Scientist: What are the two partners?

Colleague: The target is the ATP-dependent Clp protease adapter protein ClpS from an unclassified Planctomycetota: MPGTIVLDEPETVDEERLAPLWKVICHDDPITTMEFVVDMLTKIFRQPMPRAMELMLRVHMQGSAVIGLWPESVARKKVNRAHAMARAQLFPLTLSLEKDE
The starting binder is an antibody Fv, with its heavy chain (HC) and light chain (LC): VH: QVQLQESGPGLVKPSQTLSLTCSFSGFSLTDSRYALGWIRQPSGKGLEWLAHIRSDDNTYYNPSLKSRLTISKDTSKNQVSLKITSVTAADTAVYFCARGEVRLGPIDDWGQGTLVTVSS VL: DIQMTQSTSSLSASVGDRVTITCRASQDIRYTLSWYQQKPGKAVKLLIYYTQLLQSGVPSRFSGSGSGTDYTLTISSLQQEDFATYFCLQYRGNLWTFGQGTKLEIK

Modelled complex:
Amino acid sequence: MPGTIVLDEPETVDEERLAPLWKVICHDDPITTMEFVVDMLTKIFRQPMPRAMELMLRVHMQGSAVIGLWPESVARKKVNRAHAMARAQLFPLTLSLEKDE
Amino acid sequence: QVQLQESGPGLVKPSQTLSLTCSFSGFSLTDSRYALGWIRQPSGKGLEWLAHIRSDDNTYYNPSLKSRLTISKDTSKNQVSLKITSVTAADTAVYFCARGEVRLGPIDDWGQGTLVTVSS
Amino acid sequence: DIQMTQSTSSLSASVGDRVTITCRASQDIRYTLSWYQQKPGKAVKLLIYYTQLLQSGVPSRFSGSGSGTDYTLTISSLQQEDFATYFCLQYRGNLWTFGQGTKLEIK
Repeated sequence: MPGTIVLDEPETVDEERLAPLWKVICHDDPITTMEFVVDMLTKIFRQPMPRAMELMLRVHMQGSAVIGLWPESVARKKVNRAHAMARAQLFPLTLSLEKDE
Repeated sequence: QVQLQESGPGLVKPSQTLSLTCSFSGFSLTDSRYALGWIRQPSGKGLEWLAHIRSDDNTYYNPSLKSRLTISKDTSKNQVSLKITSVTAADTAVYFCARGEVRLGPIDDWGQGTLVTVSS
Repeated sequence: DIQMTQSTSSLSASVGDRVTITCRASQDIRYTLSWYQQKPGKAVKLLIYYTQLLQSGVPSRFSGSGSGTDYTLTISSLQQEDFATYFCLQYRGNLWTFGQGTKLEIK
């Protein structure tokens, strides 16, 4: 009878707390509205309105902006939700992930 | 170079239909980035948005005038038209064609305007 | 419908002055506000969009600010060519409303 030991994939809570952080990057495109970008940043990434405005302006002026840093699993979840929100309104908004090294 | 040129009848009698055409160049209304619309200004008064139309054929009208307005486009001729039914003296104004970028939101290019007088 | 109020219909100033023009919305417009300049005989010109973004070719003495219902256009050092009528436009959603305009006149 196998022991009661935890498998290779034990509770990942500690791993997520200690894991390397990932940048979430928002990219500009010619279709997605500025109003939508601000709305997405406040709703998905919980950015206060002044910060969401600042980030949106950076996306517009510089082509992209780093929204923040999260553990990989959290970052991927937020990106998936943001893409779903965008696609529901037929916007091509794209967020990407980059390990913070 | 973006260019917008309004044309209209100059003079229209009360109760008739006012027809305006905007001929444009330097962009295409098949391009989903753009919308074209109409704004008017009675003499000595402010600007009033009337309507706009997007590349996907969505149309938007000023609610206070909606029952009297029809905006349409002819992308093969690079034209957008506005009709205003049942005109009165209150419709006397300079009429502007204007372009906006949907992504950015605001109107960014304006024609020089054409005066329409409704005379009794 | 969202209403826009420019409470000052005309304003006198001298070259070199700092001028502010304000617009108030009847409800939160979430930064969806632009500013336009109108002179007789000239095409209407966009100055500022999305509250604070300067349109290409517009001098840096023009700036915009605001949030919620209250928005401001500032001209930091007024020039002779800045005497004109200024309008705000709210564009939250797809129904647009202009303010009544503020005529800036030479003192």

Scientist: Where does the antibody sit, and how solid is the evidence?

Colleague: It sits on one face of ClpS. The loop from the target's Asp28 to Thr33 leads into helices carrying Met34, Glu35, Val38, Asp39, Met49, Met53, Met56, Leu57 and His60, with Gln89 to Phe91 at the edge. That face mixes acidic residues with greasy ones, mostly methionines. At the start, HC Arg103 forms a salt bridge with the target's Asp28, LC Arg30 forms one with Asp39, and LC Tyr50 lies among Met34, Val38, Met53 and Met56. Every structure and every verdict on binding here comes from computation, not from an experiment. Residues are numbered straight along each chain, not by an antibody scheme.

Scientist: The first trial is HC V102N, in the third heavy-chain loop. What does it do?

Colleague: Val102 only grazes the target's Thr33. With Asn there, the design is expected to be a stronger binder, and it becomes the parent. Asn102 hydrogen-bonds to the backbone of Ile31 and rests against Ile31 and Thr33. The likely reason is polarity: Asn can hydrogen-bond where Val's side chain cannot.

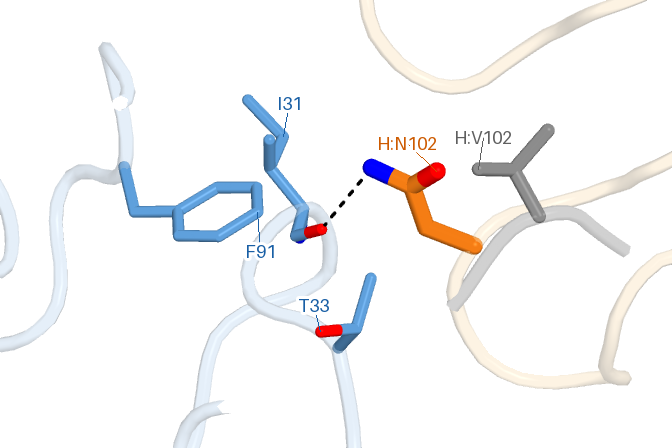
HC V102N, with the old side chain in gray, the new one in orange and the target's Ile31, Thr33 and Phe91 in blue. Only one of the repeated predictions is pictured each time, with dashes for its possible hydrogen bonds; the discussion ignores those that don't recur across predictions.

Scientist: Next come four replacements at once: HC R33Y + HC R103K + LC Y49R + LC Q52Y.

Colleague: In the parent, HC Arg33 lies against the target's Pro30 and Ile31, while HC Arg103 pairs with Asp28 and also reaches Pro30 and His60. LC Tyr49 touches Met34, and LC Gln52 touches Met53. The combination is computed to be strongly unfavorable, so the parent stays. The model cannot settle on a placement for this variant, so there are no new contacts to read, and the trial cannot say which replacement does the harm.

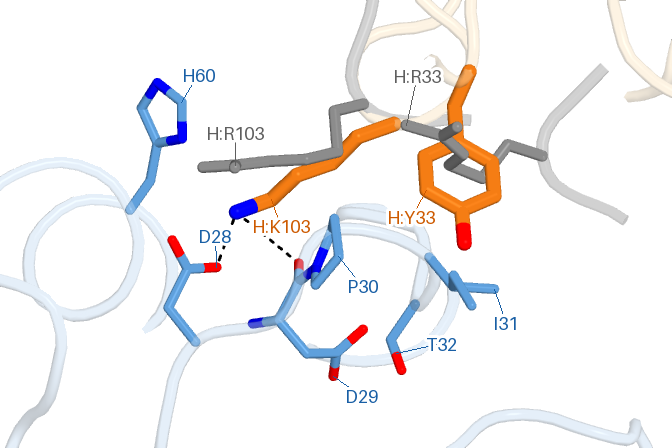
HC R103K and HC R33Y, drawn with the target's Asp28, Asp29, Pro30, Ile31, Thr32 and His60.

Scientist: And the light-chain pair LC Y49R + LC Q52A?

Colleague: The old residues are the same two, Tyr49 against the target's Met34 and Gln52 against Met53. Computed binding goes down sharply, and the parent is kept. Again no reliable placement emerges. One plausible reason is that Arg brings charge to a spot beside a methionine while Ala gives up side-chain size, but the two are not separated.

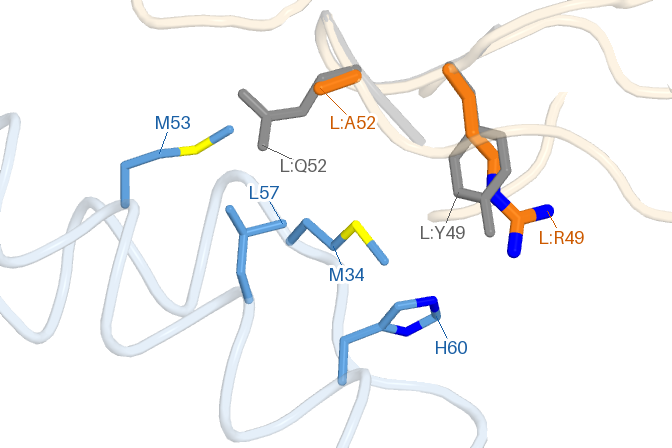
LC Y49R and LC Q52A, laid onto the earlier design's pose, with the target's Met34, Met53, Leu57 and His60.

Scientist: What about a single replacement in the first heavy-chain loop, HC D31N?

Colleague: Asp31 has no lasting contact with the target. Even so, the variant is much less likely to bind, by the model, and the parent remains. Asn31 makes no contact either; the one listed change is that LC Leu53 no longer touches the target's His60. That hardly accounts for so large a drop, and the contacts offer no better explanation.

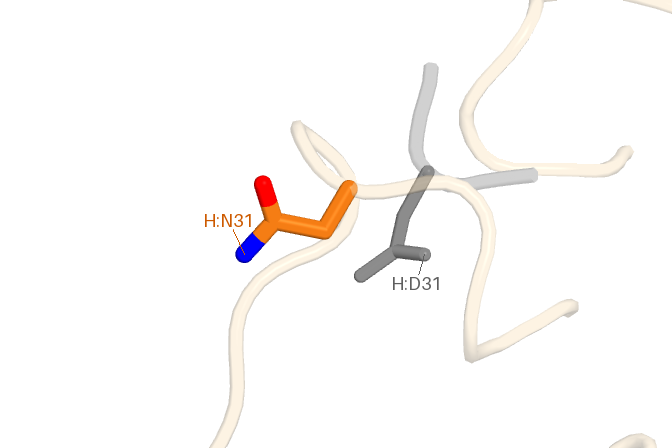
HC D31N, with no target residue close enough to be drawn.

Scientist: The following trial is LC Y50W + LC Y91K.

Colleague: Tyr50 is in the thick of the site, against the target's Met34, Glu35, Val38, Met53 and Met56. Tyr91 merely brushes Glu35. The pair is far inferior by the score, and the parent holds. The model finds no dependable pose. Trp is bulkier than Tyr and may not fit among so many neighbors, though Y91K could equally be at fault.

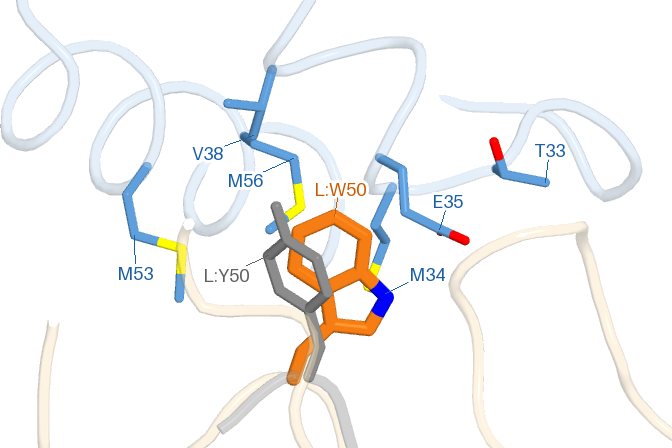
LC Y50W, laid onto the earlier design's pose, with the target's Thr33, Met34, Glu35, Val38, Met53 and Met56.

Scientist: Now HC R103K by itself. Does swapping one positive residue for another matter?

Colleague: Arg103 holds the salt bridge with the target's Asp28 and touches Pro30 and His60. Computed binding is practically unchanged, so the replacement is not adopted. Lys103 keeps Asp28 and Pro30, and adds hydrogen bonds to the backbone of Asp29 and, backbone to backbone, with Met34. In exchange, the contact with His60 goes, and HC Asn102 loses its hydrogen bond to Ile31 and its touch on Thr33. The retained positive charge probably explains the even result.

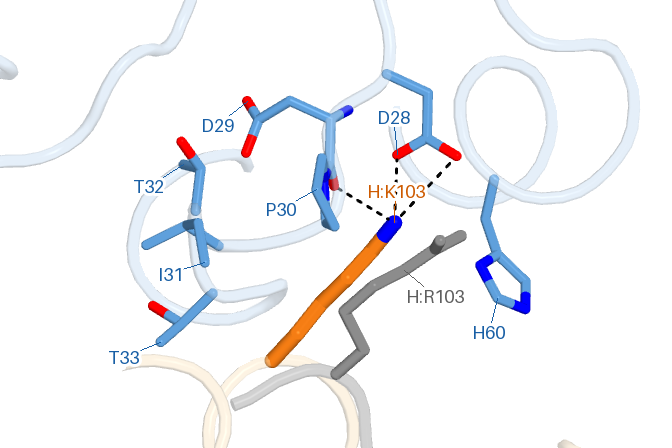
HC R103K, with the target's Asp28, Asp29, Pro30, Ile31, Thr32, Thr33 and His60.

Scientist: The same replacement returns with a partner: HC S32R + HC R103K.

Colleague: Ser32 scarcely meets the target's Ile31, and Arg103 is as before. This pair is more likely to bind, by the model, and it becomes the parent. Arg32 lies against Ile31 and Leu90 and hydrogen-bonds to the backbone of Leu90, while Lys103 repeats its contacts from the previous trial. Since R103K alone is neutral, the gain most likely comes from S32R: a longer side chain that can both touch and hydrogen-bond.

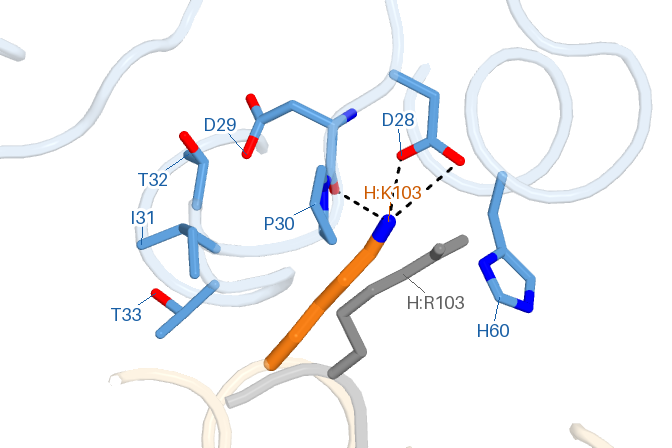
HC R103K, with the target's Asp28, Asp29, Pro30, Ile31, Thr32, Thr33 and His60.

Scientist: Back to the light chain, with LC T32V + LC G93N.

Colleague: Both positions are near the target's Glu35: Thr32 rests against it and Gly93 just skims it. The variant is superior by the score and takes over as the parent. Val32 keeps the same contact, and the backbone of Asn93 now hydrogen-bonds to Glu35. That added bond may help, but the trial does not divide the credit.

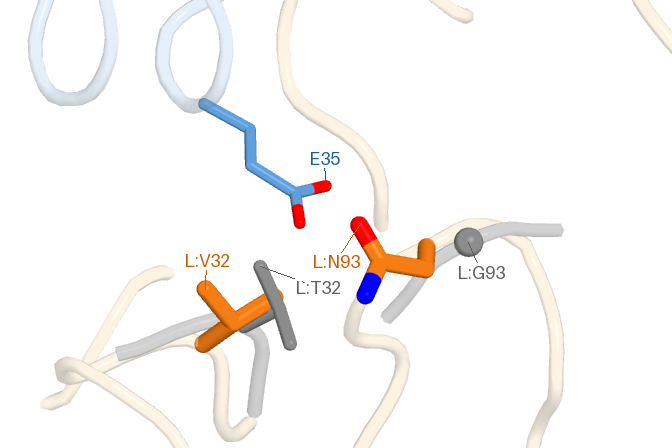
LC T32V and LC G93N, with the target's Glu35.

Scientist: Then LC Y31F + LC V32N, side by side in the first light-chain loop?

Colleague: Tyr31 lies against the target's Met49 and Met53, and Val32 against Glu35. The pair is expected to be a much weaker binder, and the parent is retained. Phe31 keeps both methionines, and Asn32 even hydrogen-bonds to Glu35. Elsewhere, though, LC Arg30 leaves Met49, LC Tyr50 leaves Glu35, and the backbone bond from LC Asn93 disappears. Perhaps polar Asn disturbs its neighbors, but this trial alone cannot clear Y31F.

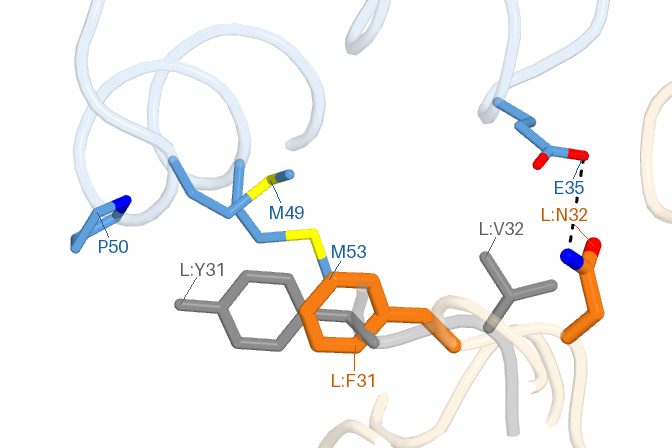
LC Y31F and LC V32N, with the target's Glu35, Met49, Pro50 and Met53.

Scientist: Y31F appears again, in HC P106A + HC D108A + LC Y31F + LC Q52I.

Colleague: HC Pro106 and Asp108 have no lasting contact with the target. LC Tyr31 touches Met49 and Met53, and LC Gln52 touches Met53 and Leu57. Computed binding goes up, and all four replacements pass into the parent. Phe31 keeps its two methionines, Ile52 keeps Met53 but not Leu57, and LC Arg30 gains a salt bridge with Glu35. Nonpolar side chains suit methionine neighbors, which may contribute, but no single replacement can claim the gain. The result does show that Phe31 is tolerated, which shifts suspicion in the previous trial toward V32N.

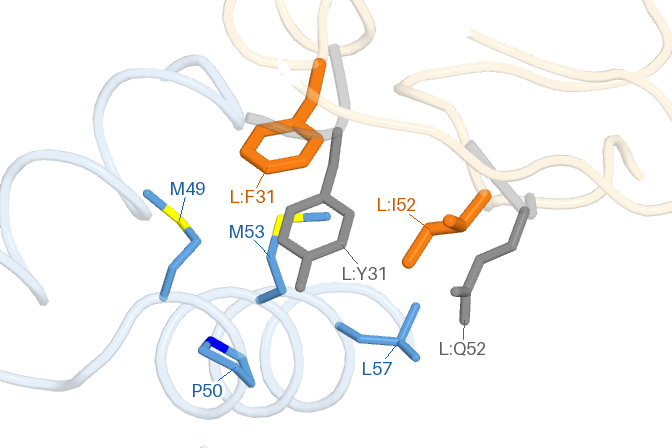
LC Y31F and LC Q52I, with the target's Met49, Pro50, Met53 and Leu57.

Scientist: What happens with HC N102M + HC L104K?

Colleague: By now Asn102 only grazes the target's Thr33, while Leu104 sits against Met34. The variant is computed to be unfavorable, and the parent stands. Met102 does no more than Asn102 did, and Lys104 loses hold of the target. A charged side chain is a poor match for Met34, which is the likelier reason, though the two replacements come together.

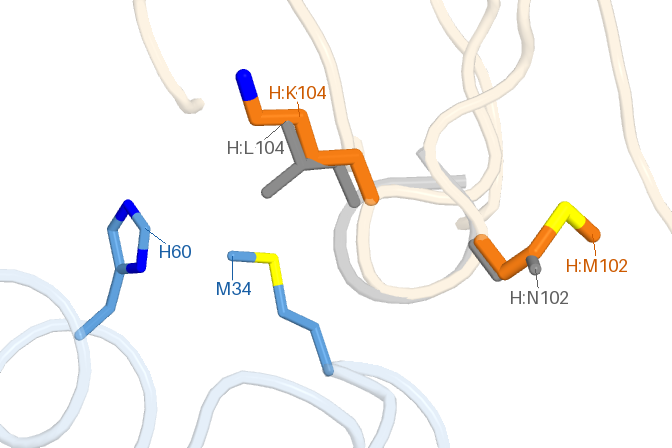
HC L104K and HC N102M, with the target's Met34 and His60.

Scientist: And HC K103Y, alone?

Colleague: Lys103 has the salt bridge with the target's Asp28, the hydrogen bonds to Asp29 and Met34, and contact with Pro30. With Tyr instead, the design is far less likely to bind, by the model, so Lys103 stays. No trustworthy pose comes out. Tyr has no positive charge to offer Asp28, which probably matters, and here no other replacement shares the blame.

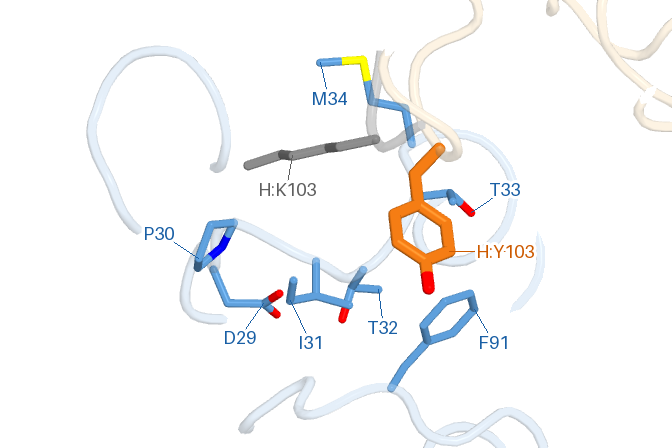
HC K103Y, laid onto the earlier design's pose, with the target's Asp29, Pro30, Ile31, Thr32, Thr33, Met34 and Phe91.

Scientist: Another set of four: HC N102L + HC L104N + LC F31I + LC Y49R.

Colleague: Asn102 grazes the target's Thr33, Leu104 touches Met34, and Phe31 touches Met49 and Met53. Tyr49 touches Met34 and hydrogen-bonds to His60. The set is inferior by the score, and the parent is unchanged. The whole pose shifts: Ile31 now meets Met34, Met56 and Leu57, while Asn104 and Arg49 contact nothing lastingly. LC Arg30 and Val32 both lose Glu35. Polar or charged residues replacing greasy contacts may be the trouble, but the blame cannot be divided.

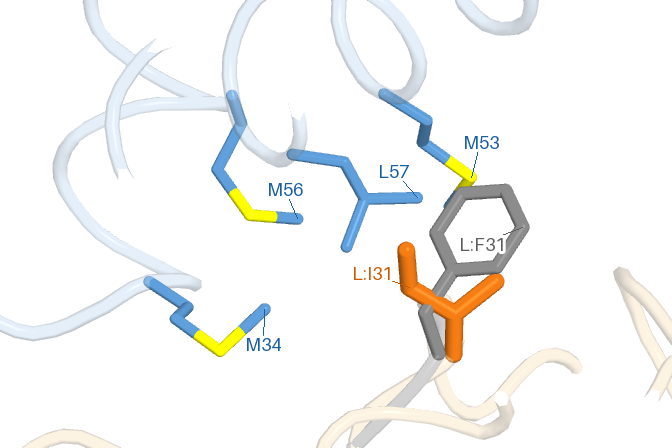
LC F31I, with the old binder laid onto the new pose and the target's Met34, Met53, Met56 and Leu57.

Scientist: How does HC L104M + LC L53H fare?

Colleague: Leu104 sits against the target's Met34, and Leu53 against Met34, Leu57 and His60. The score barely moves, and the parent is kept. Met104 holds Met34 and adds His60; His53 gives up Met34 but reaches Met61. Met is nonpolar like Leu, which fits its keeping the contact.

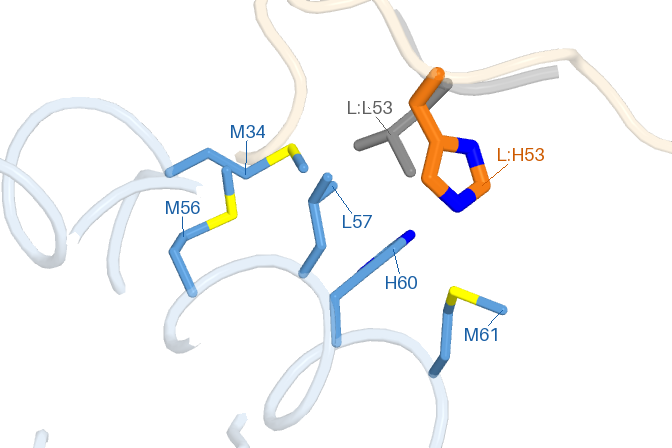
LC L53H, with the target's Met34, Met56, Leu57, His60 and Met61.

Scientist: Next is HC R32L + LC Y49H.

Colleague: Arg32 touches the target's Ile31 and Leu90 and hydrogen-bonds to the backbone of Leu90. Tyr49 touches Met34 and hydrogen-bonds to His60. The pair is expected to be a weaker binder, and neither replacement is taken up. Leu32 hardly meets Ile31, His49 has no lasting contact, and LC Arg30 loses Glu35. Leu's side chain cannot hydrogen-bond as Arg's does, a likely part of the loss, with Y49H perhaps adding to it.

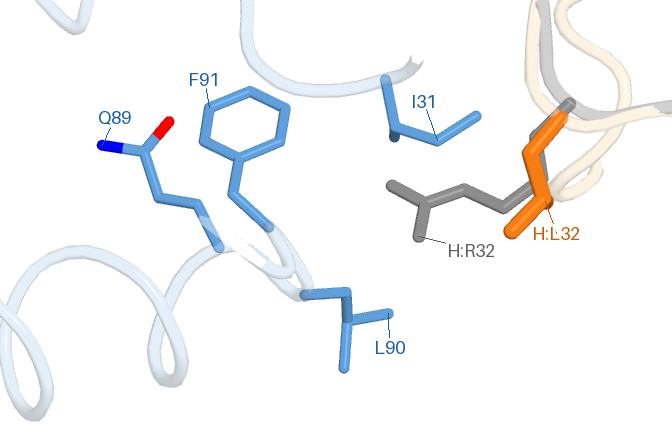
HC R32L, with the target's Ile31, Gln89, Leu90 and Phe91.

Scientist: Now LC Y50L + LC R92I?

Colleague: Tyr50 touches the target's Met34, Glu35, Val38, Met53 and Met56, and Arg92 forms a salt bridge with Glu35. Computed binding stays about level, so the parent does not change. Leu50 keeps Met34 and Met56 and picks up Leu57 and His60. Ile92 still touches Glu35, but its salt bridge is gone, as is the one from LC Arg30 to Glu35. Leu is nonpolar enough for the methionines, which may offset those losses.

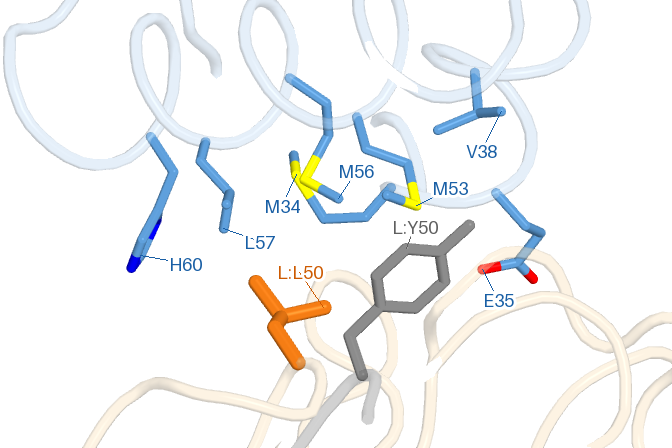
LC Y50L, with the target's Met34, Glu35, Val38, Met53, Met56, Leu57 and His60.

Scientist: And Y50L in other company, LC F31Y + LC Y50L?

Colleague: Phe31 lies against the target's Met49 and Met53, and Tyr50 has the same five neighbors as before. This one is computed to be highly unfavorable, and the parent stays in place. Tyr31 moves to Glu35, Val38 and Met53, and Leu50 is left with Met34 alone. Tyr31 serves well enough in earlier parents beside Tyr50, so the combination looks like the problem, perhaps because two changes in size and polarity land on neighboring contacts.

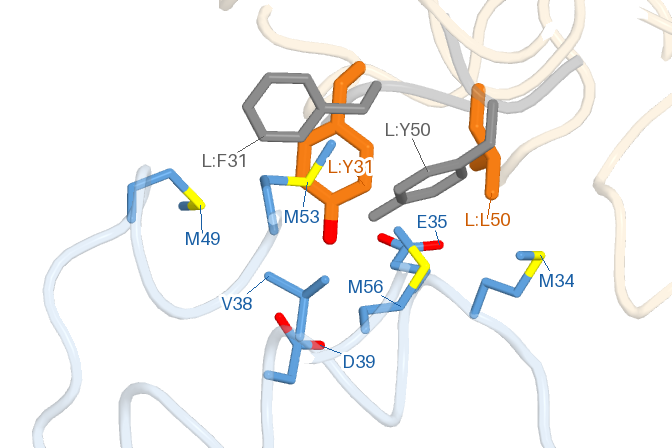
LC Y50L and LC F31Y, with the target's Met34, Glu35, Val38, Asp39, Met49, Met53 and Met56.

Scientist: Which design stands at the end?

Colleague: The one carrying HC S32R + V102N + R103K + P106A + D108A and LC Y31F + T32V + Q52I + G93N. It is expected to be a far stronger binder than the start, and the model places its interface with confidence. Whether it really binds is unknown. The final sequence is: VH: QVQLQESGPGLVKPSQTLSLTCSFSGFSLTDRRYALGWIRQPSGKGLEWLAHIRSDDNTYYNPSLKSRLTISKDTSKNQVSLKITSVTAADTAVYFCARGENKLGAIADWGQGTLVTVSS VL: DIQMTQSTSSLSASVGDRVTITCRASQDIRFVLSWYQQKPGKAVKLLIYYTILLQSGVPSRFSGSGSGTDYTLTISSLQQEDFATYFCLQYRNNLWTFGQGTKLEIK

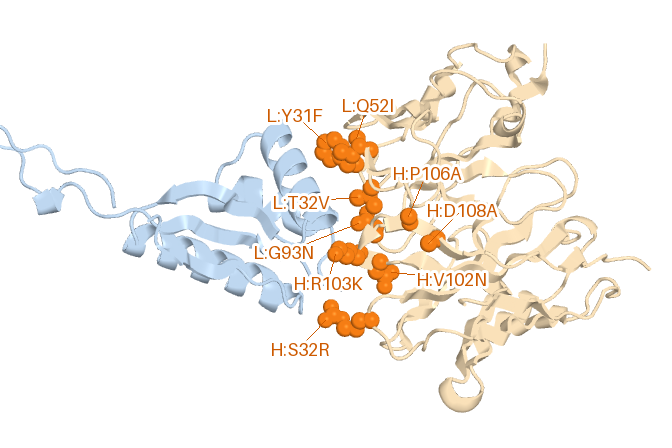
The whole final complex, with the target in pale blue, the binder in pale orange and the side chains that differ from the start as orange spheres.

Scientist: So what does this target want from a binder?

Colleague: The predictions favor a positive charge at HC 103, facing the target's Asp28: Arg and Lys score alike, and Tyr alone ruins the result. They favor Arg at HC 32, which reaches Leu90, and a nonpolar residue at HC 104 against Met34. Leu and Met both serve there, while Lys and Asn appear only in losing sets. At HC 102, Asn beats Val. HC Asp31 is best left alone, for reasons the contacts do not show.

On the light chain, the methionines favor large, mostly nonpolar side chains. Phe works at 31. Tyr is the safe choice at 50; Leu holds level in one pairing and fails in another. Ile at 52 belongs to a winning set. Tyr at 49 deserves keeping, since Arg and His there occur only in losing sets. Near Glu35, Val at 32 looks better than Asn, and Arg30 supplies salt bridges to Glu35 and Asp39, though no trial replaces it. Arg92 adds another, yet seems dispensable when Y50L comes with its loss.

What to avoid, then, is losing the charge facing Asp28, or putting charged or strongly polar side chains against Met34. Where replacements come together, those lessons remain provisional.